Engineer: The target is a thioesterase domain-containing protein from Pseudomonadota.

Target sequence: MNSTHPDFASVDIGALSDAEALKILNARTTEPVKILNGEVIELDSKRGFCRFRFEIVPAFCHSQGRVCQGGFLTGMVDTAMAHAAMAKGSFANAVPTLELKISFLEAAGPGFVTAEGRVVRWGGSVGFLDGDIRDEKGRLVVHATSTIKIVRPRK

Starting minibinder: MTEEELERLAREIARGAKEPALERETPDRYLLHFRKRGYIEAYVIKPTPDGAEVKPAFRISEDQQ

A model of the two together, with the target as the first chain:
């Protein structure tokens, strides 16, 4: 009796295209991404890049539902940067955040924003990322940097 | 391999998983993906004349977002 399925101890690097990975990410939205109303719209694993669309709803906002609280924007740009890092690692690495710095440049209200994450440096054990959020008019709402740990599977 | 054999293989790979989905990308390439033990996992399955080639292709934690 033969078993043909492998032990899922490690990811086979390059087994998926970016389009296939994007489809899986959107079909299997994690709870934090669901709460933030996020969707992956572009993924580039060679560069380490991810673009999300997020919908800001009045529940994320103060000032009578008009101004998105900074903590929700923080979660959005951190999500985009983390996905860029996961893509760079071919979805075989955990990438816990070590440090996150956020600059809030414009207010954003209910509606859609685009969050981008980018790998700036992919080291042996540490990665450096940046990201931003733009509103529908293209205004820069957030600029961010992040440092992550690259957790690799044990031998 | 037959469709019945492919479906059986997919069920075995997805044992203990939640919400398994098997999707045909091309005539000789399938994506199997599911939730299991706090992870999202995916496999590429390529039918061959004598069986199938199975590759684990994607694993992320649902708890690391």
């Amino acid at each position: 009796m033969n078993s043909t399925h492998p032990d899922f101890a490690s990811v086979d690097i390059g087994a998926l295209s970016d389009a296939e990975a994007l489809k899986i990410l959107n079909a299997r939205t994690t709870e934090p991404v669901k709460i933030l109303n996020g969707e992956v719209i572009e993924l580039d694993s060679k560069r380490g890049f991810c673009r999300f669309r997020f919908e800001i709803v009045p529940a994320f906002c103060h000032s009578q539902g008009r101004v998105c609280q900074g903590g929700f924007l923080t979660g959005m740009v951190d999500t985009a940067m983390a996905h860029a890092a996961m893509a760079k690692g071919s979805f075989a690495n955990a990438v816990p955040t070590l440090e996150l710095k956020i600059s809030f440049l414009e207010a954003a209200g209910p509606g859609f924003v685009t969050a981008e994450g980018r790998v700036v440096r992919w080291g042996g054990s540490v990665g450096f990322l940046d990201g931003d959020i733009r509103d529908e008019k293209g205004r820069l709402v957030v600029h961010a940097t992040s440092t992550i740990k690259i957790v690799r599977p044990r031998k | 391999m037959t469709e019945e054999e492919l479906e059986r293989l997919a069920r075995e790979i997805a044992r203990g998983a939640k919400e398994p989905a098997l999707e045909r990308e091309t005539p000789d390439r399938y994506l199997l993906h599911f939730r299991k033990r706090g992870y999202i996992e995916a496999y590429v399955i390529k039918p061959t004349p004598d069986g199938a080639e199975v590759k684990p292709a994607f694993r992320i934690s649902e708890d690391q977002q």

Analyst: All structures and binding outcomes here are computed predictions, not measurements.

Engineer: What does F58M, in the binder's fourth strand, do?

Analyst: Predicted affinity rises sharply, and this candidate becomes the parent sequence. Methionine lies against the same hydrophobic target residues as phenylalanine: L16, A21, I24, L25 and F91. The contacts don't explain the gain, though a flexible chain may fit this patch better than a rigid ring.

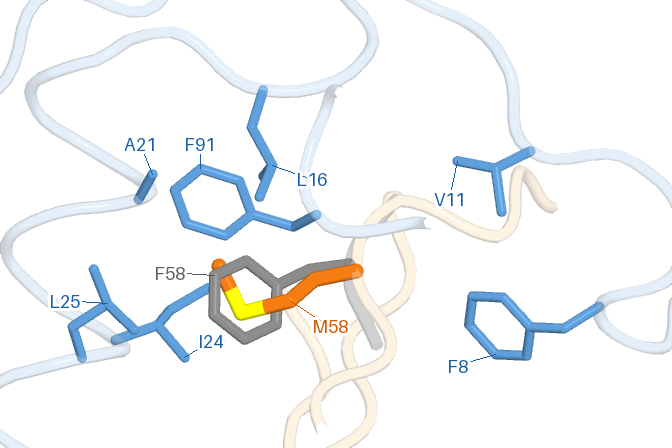
F58M near target L16, A21, I24, L25 and F91, with the old side chain gray, the new one orange and target residues blue. Here and below, any dashes link polar atoms that lie close in one sampled model; the text goes by what most predictions agree on, which may be fewer bonds.

Engineer: What about R29I in the second strand with K55Y in the fourth?

Analyst: The pair is predicted to be strongly deleterious and is dropped. In the parent, binder R29 forms a salt bridge with target E20 and hydrogen-bonds to the target's A15 backbone, while binder K55 touches target D12. The candidate has no reliable placement, but removing positive charges beside acidic residues is a plausible cause.

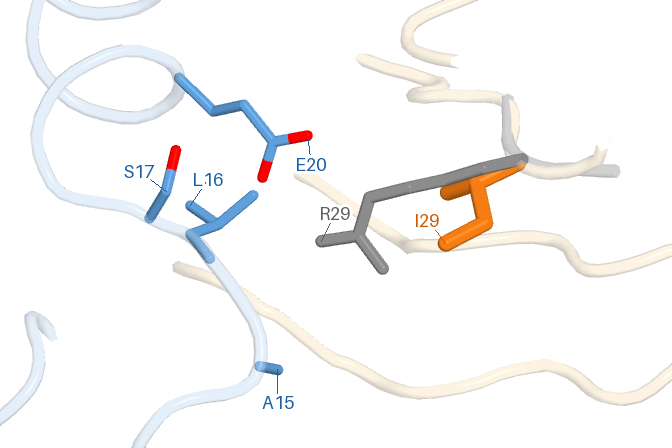
R29I, overlaid on the parent's pose, near target A15 and E20.

Engineer: And R35Y, in the second strand?

Analyst: It is predicted to be beneficial and joins the parent sequence. Arginine hydrogen-bonds to the target's T29 backbone but puts a positive charge beside target R28. Tyrosine gives up that bond and keeps the R28 contact, probably relieving repulsion. Binder V44 also gains contact with target A15.

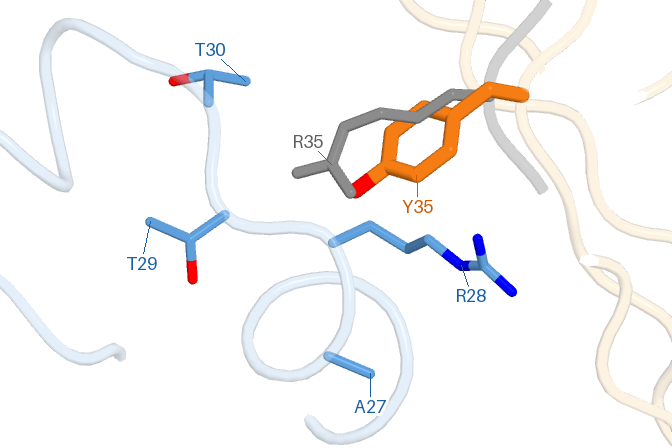
R35Y beside target R28 and T29.

Engineer: Suppose I13L, in the helix, comes with R29L.

Analyst: Predicted affinity falls steeply, so neither stays. Binder position 13 loses only a faint contact with target H5. Leucine at 29 merely grazes target E20, without arginine's salt bridge or hydrogen bond, and the backbone bond from binder P56 to target D12 disappears. Losing R29 looks costly, although this pair doesn't isolate it.

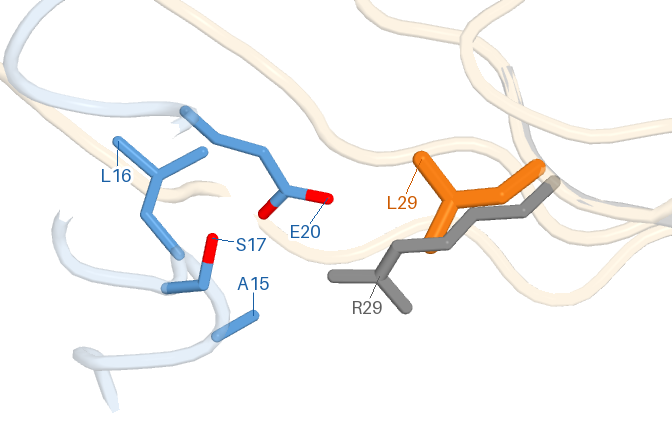
R29L near target A15 and E20.

Engineer: How do L9Y in the helix and V44F in the third strand fare?

Analyst: By the model, this candidate is far less likely to bind, and the parent stands. Position 9 goes from no stable contact to brushing target M1 and T4. Position 44 extends its reach from target A15 to G14 and L16, while binder R29 and P56 lose their hydrogen bonds to the target backbone. The added bulk may displace that target loop.

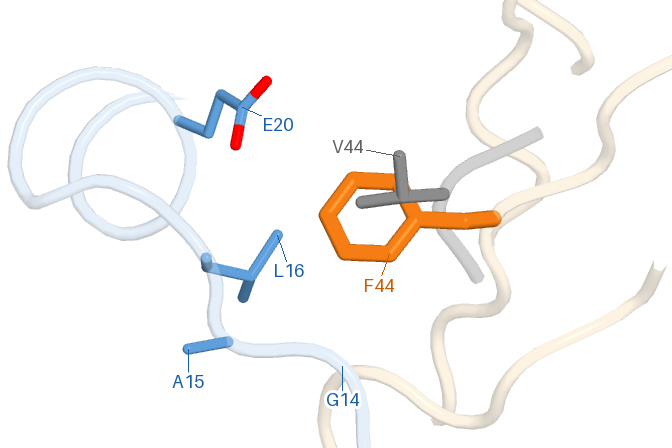
V44F with target G14, A15 and L16.

Engineer: What happens with A57L in the fourth strand plus Q64F in the tail?

Analyst: Predicted affinity drops a long way, and both are discarded. Leucine adds target G14 to alanine's L16 contact, and phenylalanine adds target T30 and H83 to glutamine's M86 contact. However, binder V44 loses target A15, M58 loses target L25, and P56 loses its backbone bond. New contacts may come at the expense of the existing fit.

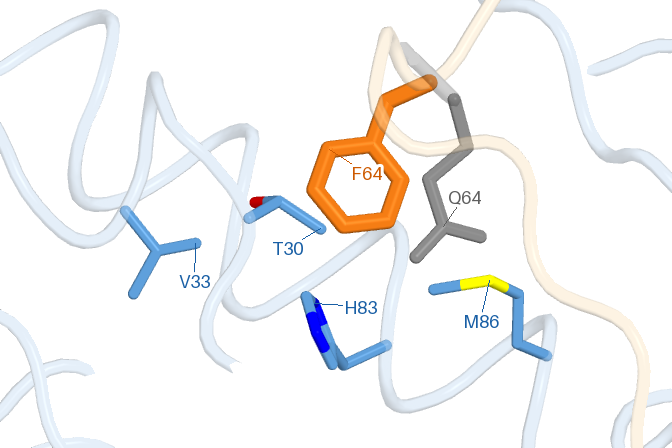
Q64F among target T30, H83 and M86.

Engineer: And E12L in the helix with E23I in the first strand?

Analyst: Together they are predicted to be highly deleterious, so the parent is unchanged. Binder E12 only skims target H5, whereas binder E23 forms a salt bridge with target K23 that isoleucine cannot make. That loss may matter, but the mutations come together and the candidate's pose is uncertain.

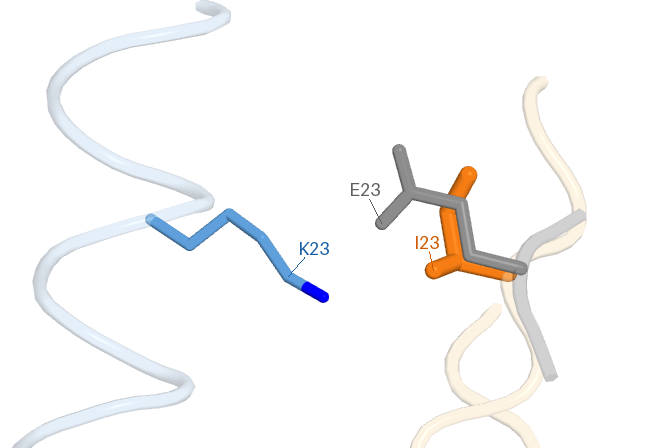
E23I, superimposed on the parent's pose, beside target K23.

Engineer: What does P56L do in the fourth strand?

Analyst: It is predicted to be neutral and isn't kept. The side chain trades target F8 and S10 for V11, while the backbone bond to target D12 survives. With small gains and losses nearby, one packing arrangement seems to substitute for another.

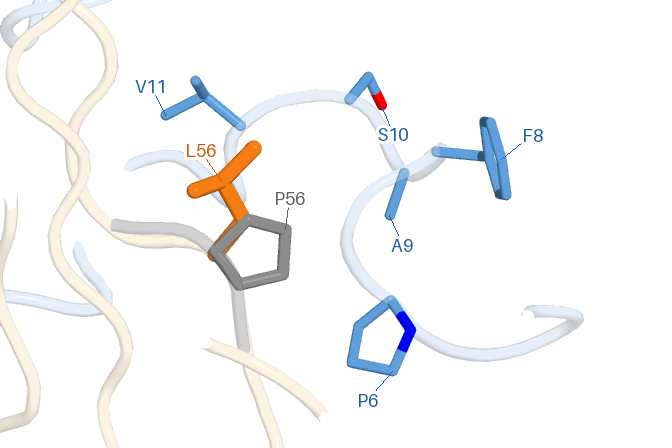
P56L near target F8, S10 and V11.

Engineer: How about E12N, in the helix?

Analyst: Predicted affinity is about level, and the parent keeps glutamate. Asparagine loses the marginal contact with target H5, which suggests that contact contributes little.

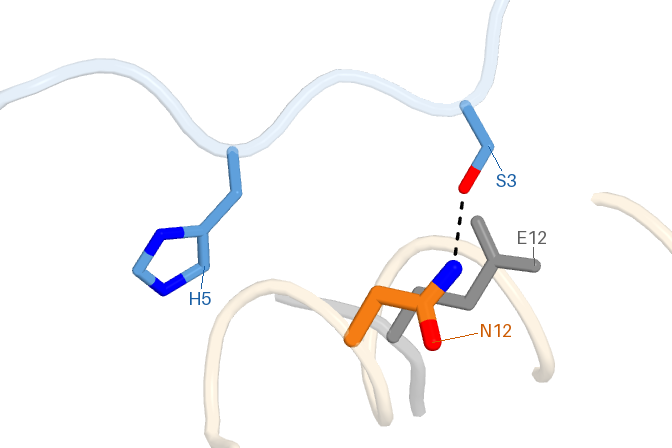
E12N with target S3 and H5.

Engineer: And K55N, in the fourth strand?

Analyst: The prediction is neutral, so lysine stays. Asparagine loses contact with target D12, and binder P56 loses its backbone bond there. New contacts may compensate, including binder Q64 with target T30 and binder Q65 with target P32. Losing the D12 bond therefore need not be harmful.

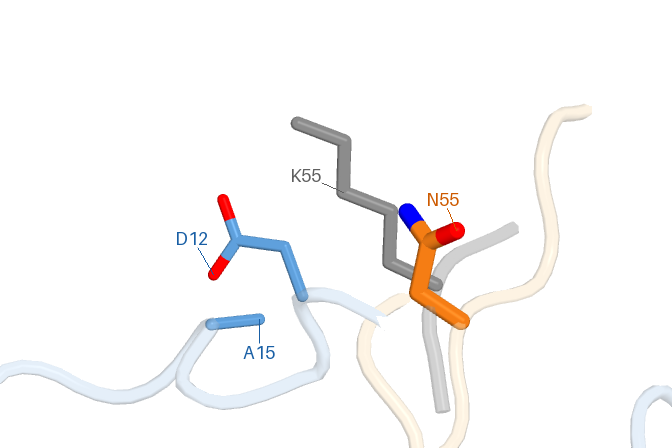
K55N near target D12 and A15.

Engineer: What comes of E25N, in the first strand?

Analyst: Predicted affinity falls, and the mutation is set aside. Glutamate sits near the like-charged target E20 but forms a salt bridge with target K23. Asparagine hydrogen-bonds to E20 instead, and binder V44 and K55 lose their contacts. The bridge seems worth more than relief from the repulsion.

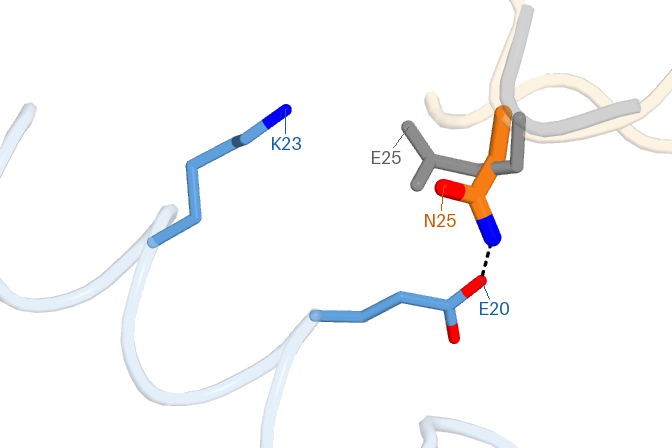
E25N beside target E20 and K23.

Engineer: What if the second strand takes both F34L and Y35L?

Analyst: The model makes binding much less likely, and neither is retained. In the parent, Y35 rests against target R28 and F34 just reaches it. The leucines' contacts are unknown because the candidate can't be placed reliably. The rings may support the interface, the binder's fold, or both.

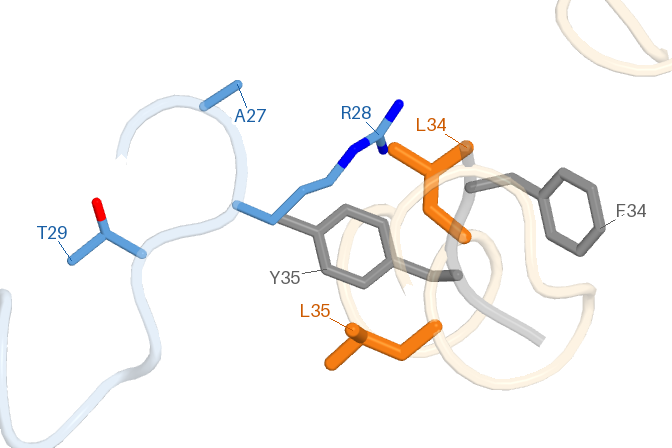
F34L and Y35L, overlaid on the parent's pose, near target A27, R28 and T29.

Engineer: And F34N alone?

Analyst: It is predicted to be severely deleterious, so phenylalanine remains. No dependable pose emerges, and the slight original contact with target R28 hardly explains that. F34 may stabilize the binder's own core, a job that suits a small polar residue poorly.

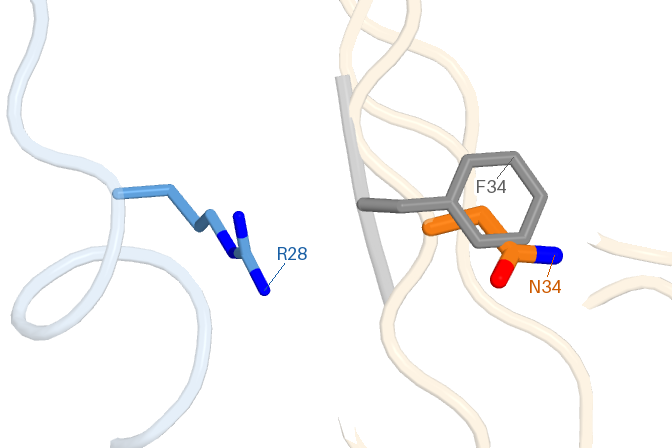
F34N, placed on the parent's pose, with target R28.

Engineer: What does A57L do by itself?

Analyst: Predicted affinity falls sharply even without Q64F, and alanine stays. Leucine again touches target G14 as well as L16, and again binder V44 loses target A15 and P56 loses its backbone bond. Despite a new salt bridge from binder K55 to target D12, the site seems too tight for leucine.

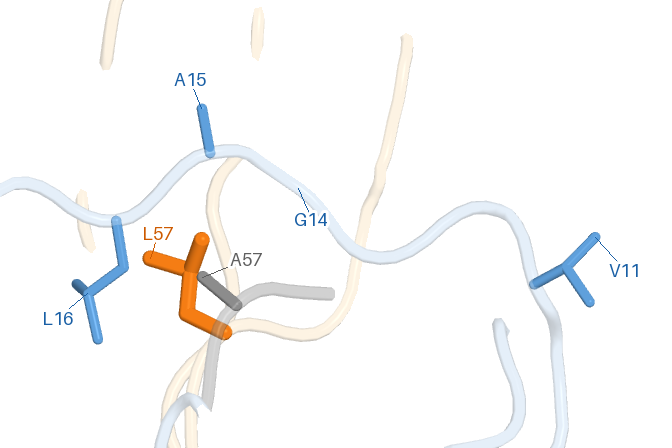
A57L against target G14, A15 and L16.

Engineer: How does Y43R, in the third strand, turn out?

Analyst: This candidate is less likely to bind, by the model, and is dropped. Tyrosine lies against target F8, whereas arginine finds no lasting partner. Nearby contacts shift too, with binder R59 also losing F8. An aromatic ring probably suits this nonpolar part of the target loop better than a charge.

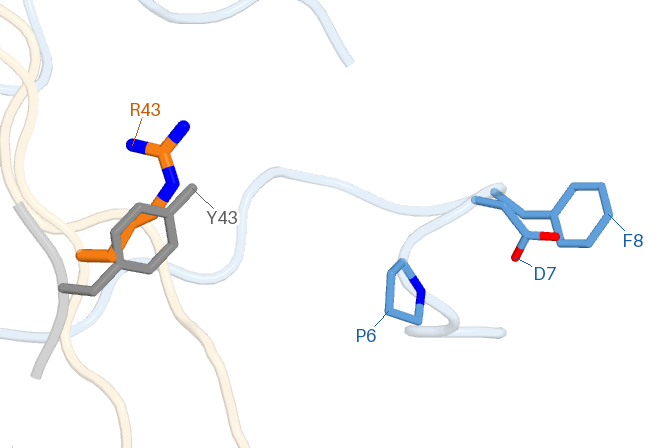
Y43R near target P6, D7 and F8.

Engineer: What about H33Y in the second strand with R37D in the following loop?

Analyst: Predicted affinity rises, and both enter the parent sequence. Tyrosine gives up histidine's hydrogen bonds to target R28 but covers target A27 as well as I24 and R28. Binder Y35 gains a hydrogen bond to the target's T29 backbone, and binder I40 reaches target T29 and T30. Position 37 has no stable contact either way, yet its charge reversal could matter, so neither mutation gets sole credit.

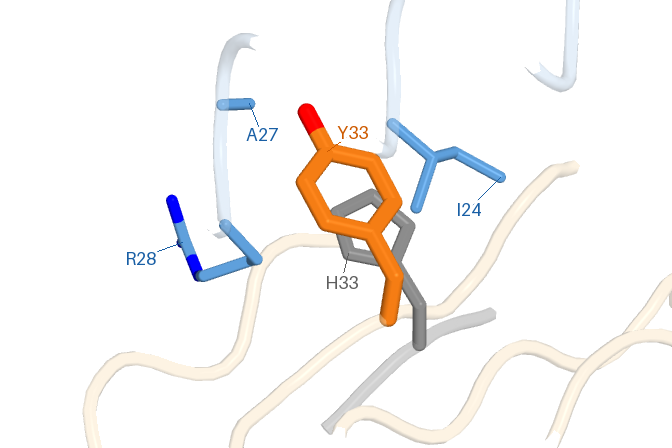
H33Y beside target I24, A27 and R28.

Engineer: And R59Y, in the fourth strand?

Analyst: A large fall in predicted affinity leaves the parent as it is. Binder R59 makes a backbone-to-backbone hydrogen bond with target F91, which tyrosine could in principle keep. With no trustworthy pose for the candidate, the contacts leave the fall unexplained.

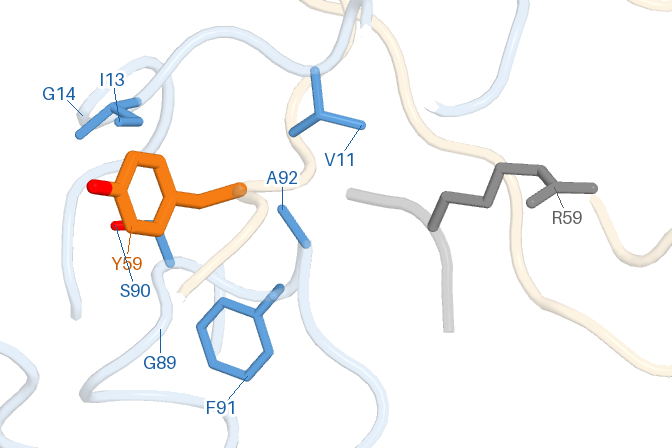
R59Y, overlaid on the parent's pose, near target S90, F91 and A92.

Engineer: Which design is best overall?

Analyst: The one carrying F58M, R35Y, H33Y and R37D. By the model, it is far more likely to bind than the start, and its interface is predicted with confidence.

Final sequence: MTEEELERLAREIARGAKEPALERETPDRYLLYFYKDGYIEAYVIKPTPDGAEVKPAMRISEDQQ

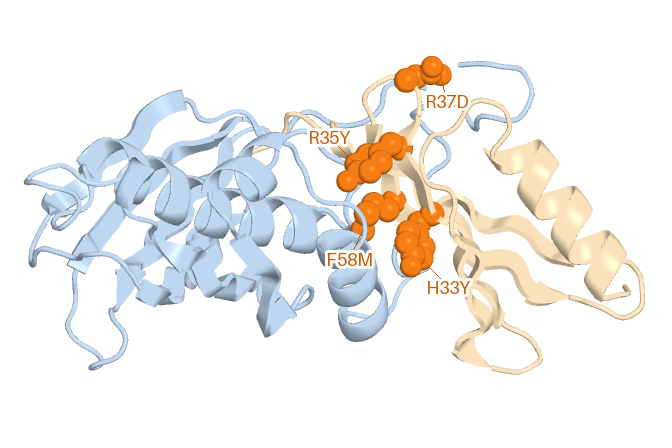
The final complex, with the target pale blue, the binder pale orange and side chains that differ from the start as orange spheres.

Engineer: What does this target want from a binder?

Analyst: The predictions favor a hydrophobic center, with methionine at binder 58 against target L16, A21, I24, L25 and F91, and binder I60 beside target M86 and F91. Around target R28 they favor uncharged aromatics: tyrosine at 35, and tyrosine at 33 when accompanied by D37. They also favor keeping complementary charges, with binder R29 facing target E20 and binder E23 and E25 facing target K23, though only E25 is changed in isolation.

Along the target's N-terminal loop, the model prefers binder Y43 and small side chains at 57 and probably 44. It tolerates the binder mutations E12N, K55N and P56L without gain. It disfavors crowding target G14 to L16, removing the salt bridges, and the replacements tried for binder F34 and R59, which seem to matter more than their contacts suggest.